Designing a nanobody against a Bdellovibrio DUF2917 protein

A tyrosine on a target strand offers a binder two ways to engage: a backbone to pair with and an aromatic ring to lie against. It sits within the site considered here, on a DUF2917 domain-containing protein from Bdellovibrio. All structures and binding outcomes below come from computation rather than experiment.

Target sequence: MRKTDHFQLLKGEIYTQSKQDVGITCLTGNLWITQPGVGEDIVLSPGQYYWAEKSHGKLVLQALCDSSLQVSGCKAPGANYQMCTVISSRSGTA

Starting nanobody: EVQLVESGGGLVQAGGSLRLSCAASGRIDSNYSMGWFRQAPGKERTFVARILLRYGFTYYADSVKGRFTISRDNAKNTVYLQMNSLKPEDTAIYYCAAQRSEYSPGSETYWGQGTQVTVSS

Structure prediction before any mutation:
């Protein structure tokens, strides 16, 4: 049961996703999330989970401070990322 | 409607310990997390610790890891924050919070009224 562990984003770094549904779990720090089809900005603190549906438009996630997170390819009940395939790609790293 | 009541705050010398309690009234089920935030004078409220009620996973701010422990009473809607090795910079009003573990647009955070913790040298 191996999985890609945590992604790290330095303050101000961005992750984006527009091609599939993804789950975002904040592990440390603070994450600012927007999607065009969602009428409010979302800020996650450690332990919060957000399921980003592709149908709501391009996900843009920005670290408000140095942060770590898990990105998963399926909806994880109760933020238990051990039950989901972890997505290892990072948008905006190069 | 959910109401949260904190207790256990007080004055303590540096190096000491306190245990905070947060009792929830109303409906809190396994889809919620409960946790603690704190606010020092003149500063923004910041995350301290969270426990997810379904599986018991815990999360801590880096500044308190190893010193603070969040736990819950399995039979009650009550969570505790055991604070050890307290430092003057831990001085703040501590707020209990309840939130759904999966964030949904429009969902509310329930806040307690806060309990003062003062750590003297």
């Amino acid at each position: 049961m191996r999985k890609t562990d945590h992604f790290q984003l330095l303050k101000g770094e961005i992750y984006t996703q527009s091609k599939q549904d993804v789950g975002i779990t904040c592990l440390t720090g603070n994450l600012w999330i927007t999607q065009p089809g969602v009428g409010e900005d979302i800020v996650l603190s450690p332990g919060q989970y957000y399921w980003a549906e592709k149908s709501h438009g391009k996900l843009v996630l920005q670290a408000l401070c140095d942060s770590s997170l898990q990105v998963s390819g399926c909806k994880a009940p109760g933020a238990n990322y051990q039950m989901c395939t972890v997505i290892s790609s990072r948008s905006g790293t190069a | 409607e959910v109401q949260l009541v904190e207790s256990g705050g007080g004055l303590v010398q540096a190096g000491g310990s306190l245990r905070l309690s947060c009792a929830a009234s109303g409906r809190i089920d396994s889809n919620y997390s409960m946790g603690w935030f704190r606010q020092a004078p003149g500063k923004e409220r910041t995350f301290v610790a969270r426990i997810l009620l379904r599986y018991g996973f815990t999360y801590y701010a880096d500044s308190v890891k190893g010193r603070f422990t969040i736990s819950r009473d399995n039979a009650k809607n009550t969570v505790y924050l055991q604070m050890n090795s307290l430092k003057p910079e831990d001085t703040a009003i501590y707020y209990c919070a309840a939130q759904r573990s999966e964030y949904s647009p429009g969902s509310e955070t329930y806040w307690g009224q806060g309990t003062q913790v003062t750590v003297s040298s």

Residues are numbered sequentially along each chain, without an antibody numbering scheme. The tyrosine is target Y49. In the starting model, the nanobody's CDR3 pairs with it through the backbones of S101 and Y103, while E102 rests against it and forms a salt bridge with target K75. Binder Y103, P105 and G106 meet target E40. Framework F47 and the CDR2 residues R50 and Y59 gather around the target's S45–Q48 turn.

Each step makes substitutions in the incumbent, the best nanobody so far, and is judged against it.

Step 1. L52I+Q99F is expected to reduce affinity sharply. In the incumbent, L52 in CDR2 only grazes target G47, and Q99 in CDR3 only grazes target Q48. The variant has no reliable modelled pose. A phenyl ring may be hard to accommodate at 99, but such light contacts do not explain the loss.

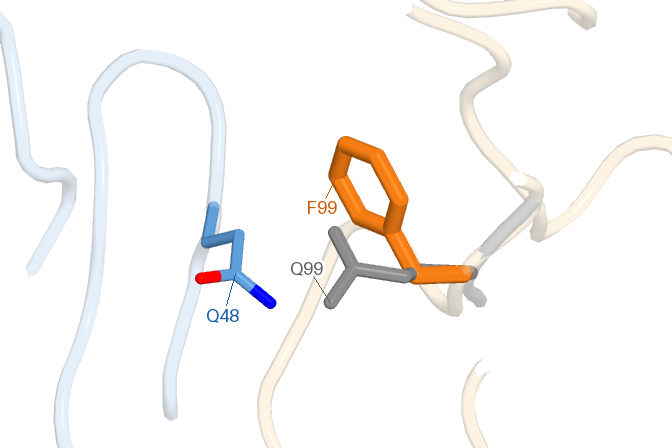
Q99F near target Q48, overlaid on the incumbent's pose, with the old side chain gray, the new one orange and target residues blue. In every panel, a dashed line is a polar contact in that particular model; the text goes by what most predictions agree on, which may be fewer bonds.

Step 2. R50M+F57H, both in CDR2, is predicted to diminish binding greatly. R50 hydrogen-bonds to target S45 and the P46 backbone and lies against G47 and Q48, while F57 touches target N80. The variant cannot be placed with confidence. Methionine cannot supply arginine's side-chain hydrogen bonds, a plausible cause, although F57H may contribute.

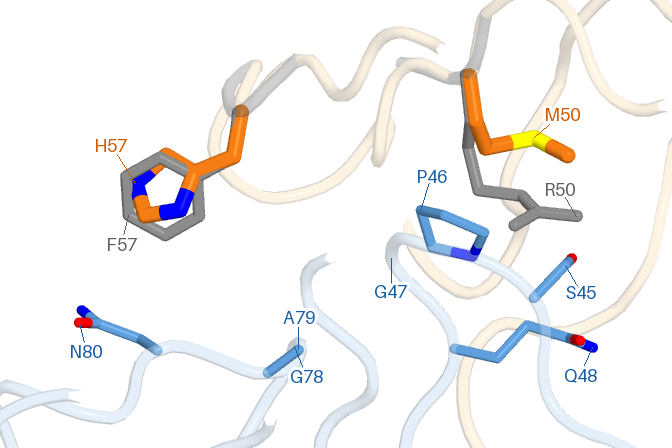
R50M+F57H overlaid on the incumbent's pose, with target S45–Q48 and G78–N80.

Step 3. E102W+G106N ranks much lower. Tryptophan removes the charge that pairs with target K75 and adds bulk beside target Y49. Asparagine puts a side chain on the CDR3 residue whose backbone binds target E40. With no dependable pose, the two effects cannot be separated.

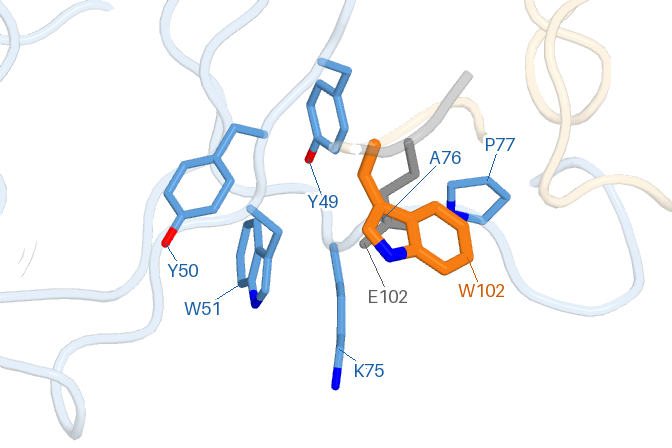
E102W beside target Y49, W51 and K75.

Step 4. With F57L+Y103W, predicted binding is essentially unchanged, and the incumbent stays. L57 gives up target N80 and merely brushes A79. Y103 hydrogen-bonds to target E40 and contacts I42 and L44; W103 instead lies against V38, E40, I42 and Y50, still pairing with the Y49 backbone. The tyrosine's hydrogen bond to E40 therefore appears replaceable.

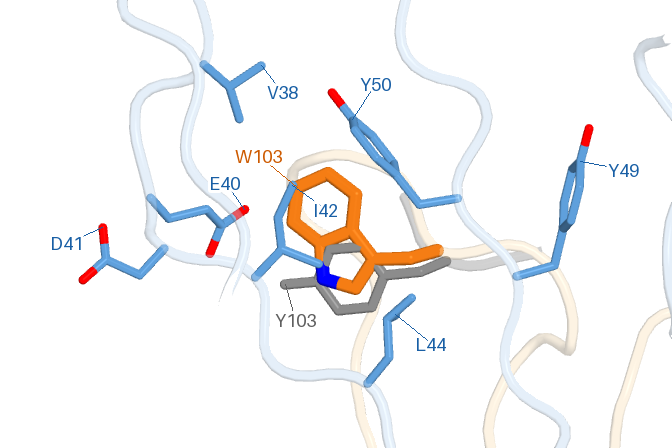
Y103W among target V38, E40, I42, L44 and Y50.

Step 5. F57Y+P105A is expected to hurt binding. Tyrosine adds a hydroxyl to the ring that meets target N80, and alanine removes the proline resting on target E40. The resulting pose is uncertain. Proline also restricts the backbone, so its loss could loosen CDR3, but this pair does not isolate that effect.

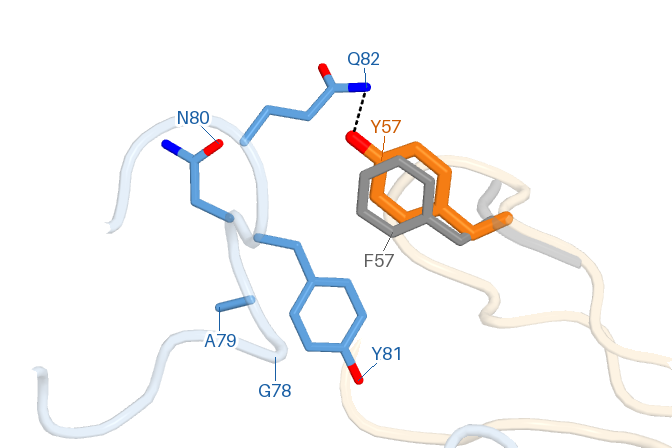
F57Y beside target G78–Q82.

Step 6. Predicted binding is strongly reduced by Q99L+G106H. Leucine replaces a polar side chain at the edge of target Q48, and histidine replaces the glycine bound to target E40. No convincing pose emerges. Both hydrophobic replacements of Q99 have now accompanied large losses, though each comes with another substitution.

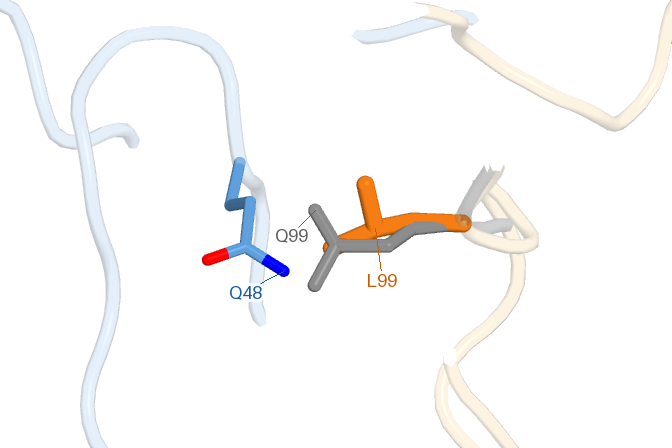
Q99L near target Q48, overlaid on the incumbent's pose.

Step 7. R50Y+Y59F ranks lower. Phenylalanine keeps the ring that Y59 lays against target P46 and G47 but drops its hydroxyl. Tyrosine at 50 is uncharged and may be unable to reach both target S45 and the P46 backbone as arginine does. This remains an inference, since the variant's placement is unreliable.

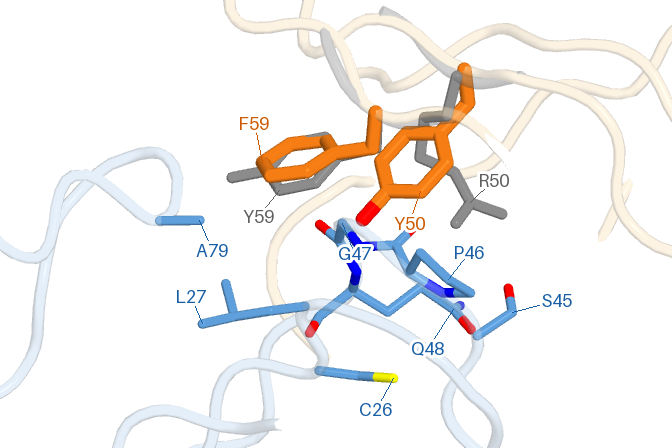
R50Y+Y59F overlaid on the incumbent's pose, around target S45–Q48.

Step 8. R54E+Y103V is expected to enhance affinity, and the variant becomes the incumbent. Position 54 in CDR2 has no persistent target contact with either charge. V103 gives up the hydrogen bond to target E40, keeps I42, L44 and the Y49 backbone pairing, and adds Q48. Binder R100 also gains a backbone hydrogen bond to target Q48. Valine favors strand conformations and may let CDR3 settle closer, although an indirect contribution from E54 cannot be excluded.

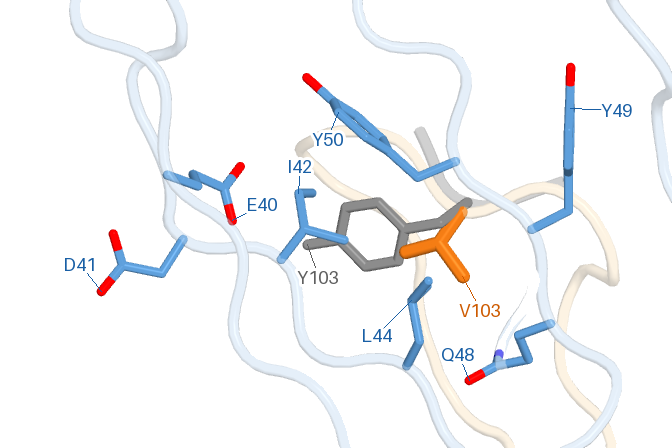
Y103V with target E40, I42, L44, Q48 and Y49.

Step 9. R50K+G106A is predicted to diminish binding. K50 retains the hydrogen bonds to target S45 and the P46 backbone, but its packing shifts from G47 and Q48 to P46. A106 no longer holds target E40, and binder P105 loses that residue too. A new hydrogen bond from binder Q99 to target S45 apparently does not compensate. Either the narrower head of lysine or the disturbed CDR3 could be responsible.

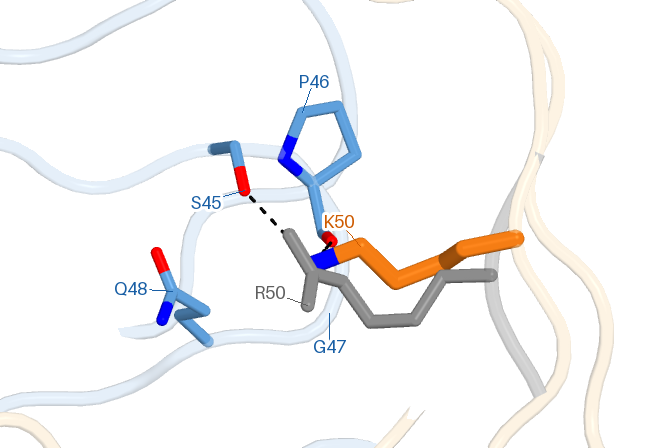
R50K against target S45–Q48.

Step 10. Predicted binding is improved by S101I+S104R, and both CDR3 substitutions are carried forward. I101 keeps serine's backbone pairing with target Y49, and its branched side chain may stabilize that strand-like arrangement. S104 only skims target I42, whereas R104 comes near target K75, a like charge that would ordinarily repel it. The contacts do not account for the gain, and neither substitution can claim it alone.

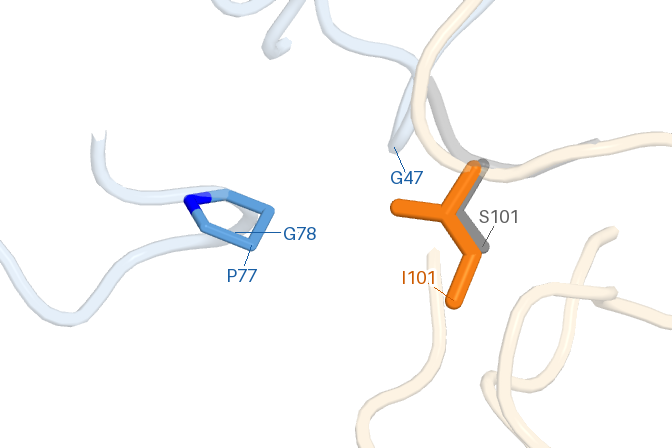
S101I near target G47, P77 and G78.

Step 11. L52I+F57Y leaves predicted binding about the same and is not kept. Isoleucine grazes target G47 just as leucine does. F57 has no lasting contact in this incumbent, and Y57 gains one with target A79 without evident benefit. Their tolerance here points toward Q99F and P105A as the likelier problems in steps 1 and 5, though the background has since changed.

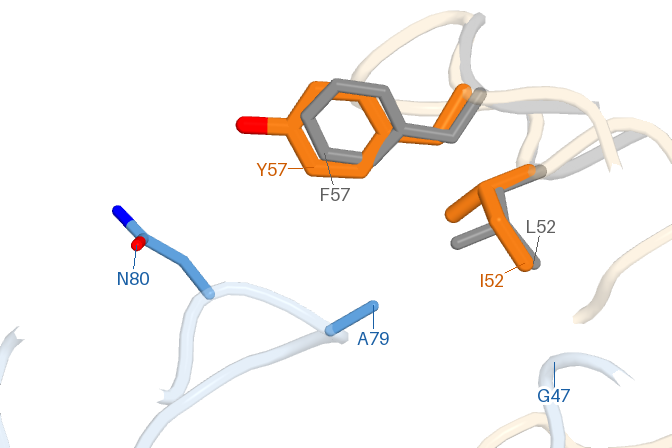
L52I+F57Y beside target G47, A79 and N80.

Step 12. S30D+L52I ranks level with the incumbent, which stays. Position 30 in CDR1 makes no sustained contact as serine or aspartate, and I52 adds only a glancing touch on target A79 to that on G47. Both positions appear peripheral to the interface.

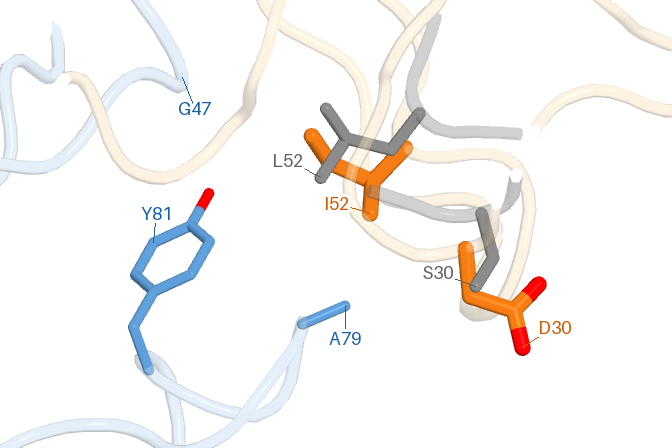
S30D+L52I with target G47, A79 and Y81.

Step 13. Y59R+E102Q is expected to reduce affinity severely. Arginine replaces the ring lying on target P46 and G47 with a flexible, charged chain. Glutamine neutralizes E102, which in this incumbent rests on target Y49 without its earlier salt bridge. No trustworthy pose remains. Loss of the ring is a reasonable explanation, but the acid may matter too.

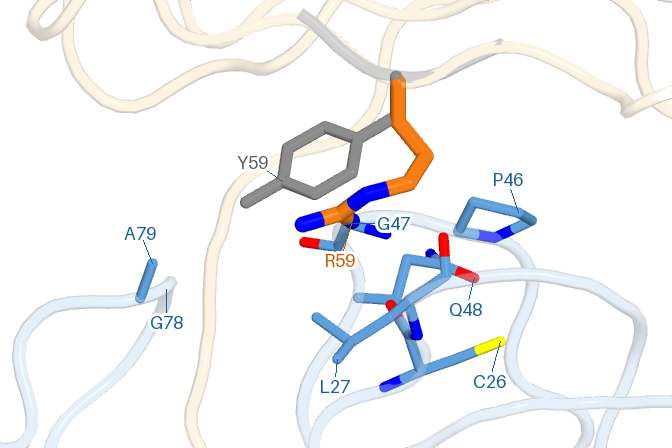
Y59R near target L27, P46 and G47, overlaid on the incumbent's pose.

Step 14. E102K+P105E ranks far lower. P105 by now contacts target V38, E40 and I42, so glutamate would bring a negative charge to a partly hydrophobic patch that already carries one. Lysine at 102 would likewise sit in the neighborhood of target K75. Repulsion at either place is plausible, but the model gives no firm pose to confirm it.

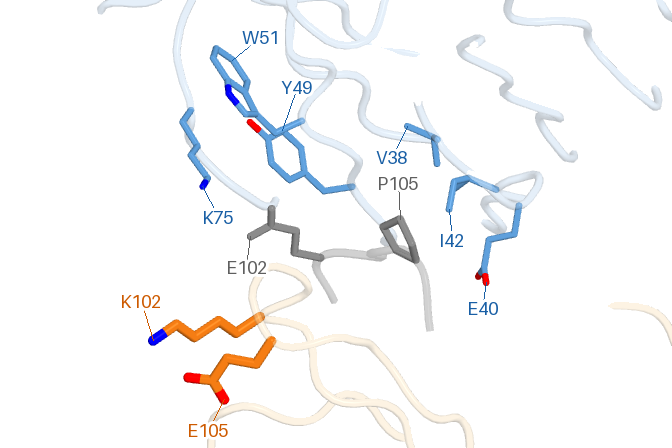
E102K+P105E overlaid on the incumbent's pose, with target V38, E40, I42, Y49 and K75.

Step 15. I101L+P105R is expected to hurt binding substantially. L101 preserves the pairing with target Y49 and adds contact with A79. R105 hydrogen-bonds to the target G37 backbone and still meets V38 and E40, but loses I42. The new contacts may count for less than proline's rigidity and fit, or isoleucine's strand preference. Alanine, glutamate and arginine at 105 have each accompanied a predicted loss, suggesting that charge alone is not the issue.

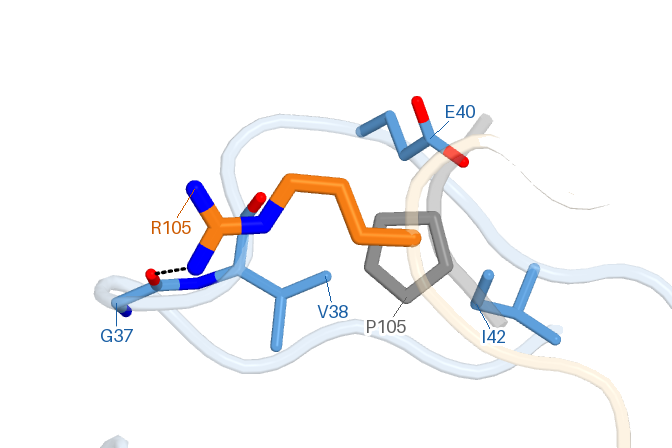
P105R with target G37, V38, E40 and I42.

Step 16. Predicted binding is greatly reduced with Y59T+R100K. Threonine is probably too short to cover target P46 and G47 as tyrosine does. R100 binds target Q48 through its backbone, which lysine could in principle do too. That makes the missing ring the more obvious suspect, although the variant's pose is too uncertain to tell.

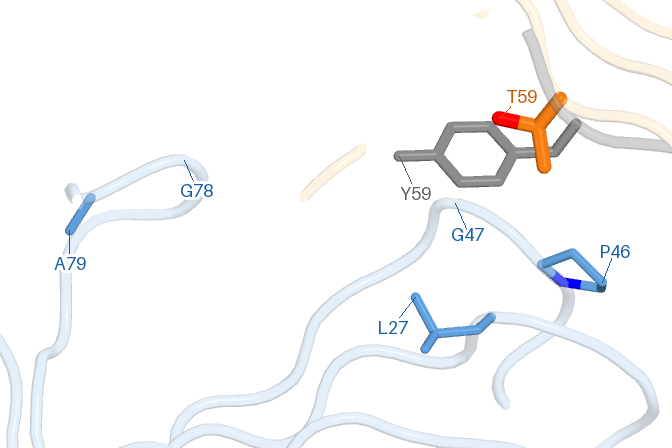
Y59T near target L27, P46 and G47.

Step 17. R104F+G106H ranks lower and is set aside. F104 removes the like charge near target K75 and only brushes E40 and I42. H106 keeps the backbone hydrogen bond to target E40 and adds a further hydrogen bond and packing there. These apparently favorable changes do not explain the outcome, but they show that glycine is not strictly required for the E40 contact.

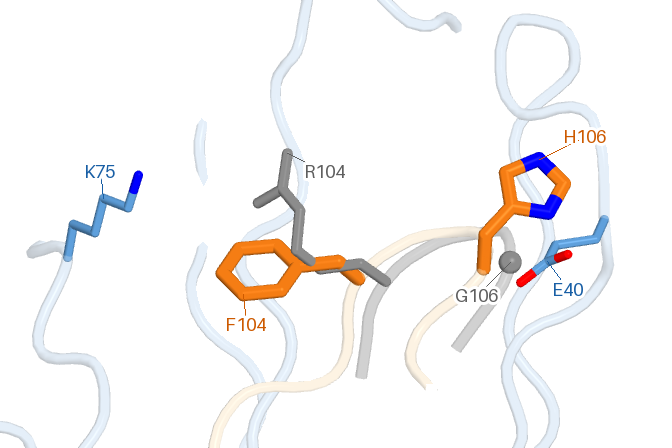
R104F+G106H with target E40 and K75.

The best design overall is the incumbent from step 10, carrying R54E+S101I+Y103V+S104R. It ranks far higher than the starting nanobody, and its modelled interface is moderately confident.

Final nanobody: EVQLVESGGGLVQAGGSLRLSCAASGRIDSNYSMGWFRQAPGKERTFVARILLEYGFTYYADSVKGRFTISRDNAKNTVYLQMNSLKPEDTAIYYCAAQRIEVRPGSETYWGQGTQVTVSS

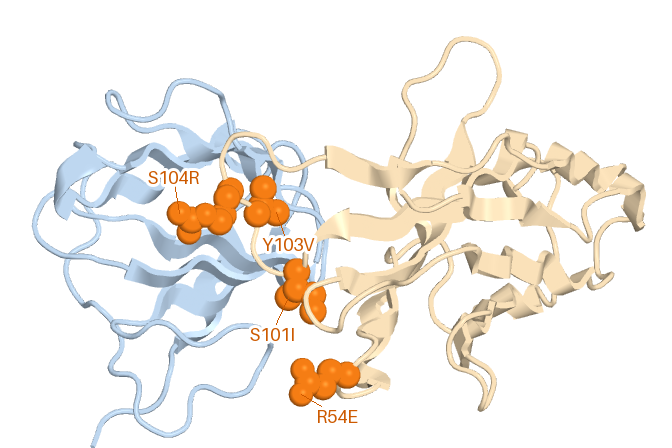
The final complex, with the target pale blue, the binder pale orange and the side chains that differ from the start as orange spheres.

Against this target, the predictions favor a CDR3 that runs alongside the Q48–Y49 strand. Binder R100 binds target Q48 through its backbone, and positions 101 and 103 pair with Y49. Branched hydrophobic residues suit that arrangement, with I101 and V103 in the best design and the latter covering target I42, L44 and Q48. Between them, glutamate is preferred at 102, against Y49. The loop then favors proline at 105, over target V38, E40 and I42, and glycine at 106, bound to E40. Binder R104 is accommodated despite the nearby target K75.

The target's S45–Q48 turn is the other anchor. Here the predictions favor arginine at binder position 50, for both hydrogen bonding and packing, flanked by the aromatic rings of F47, which is never varied, and Y59. Binder positions 30, 52 and 57 accept some substitutions with little predicted effect.

Because every substitution comes in a pair, the cautions are provisional. The predictions disfavor replacing binder R50, Y59, E102, P105 or G106, and placing a hydrophobic residue at 99. They also give no reason to trade this core for extra contacts at its edges.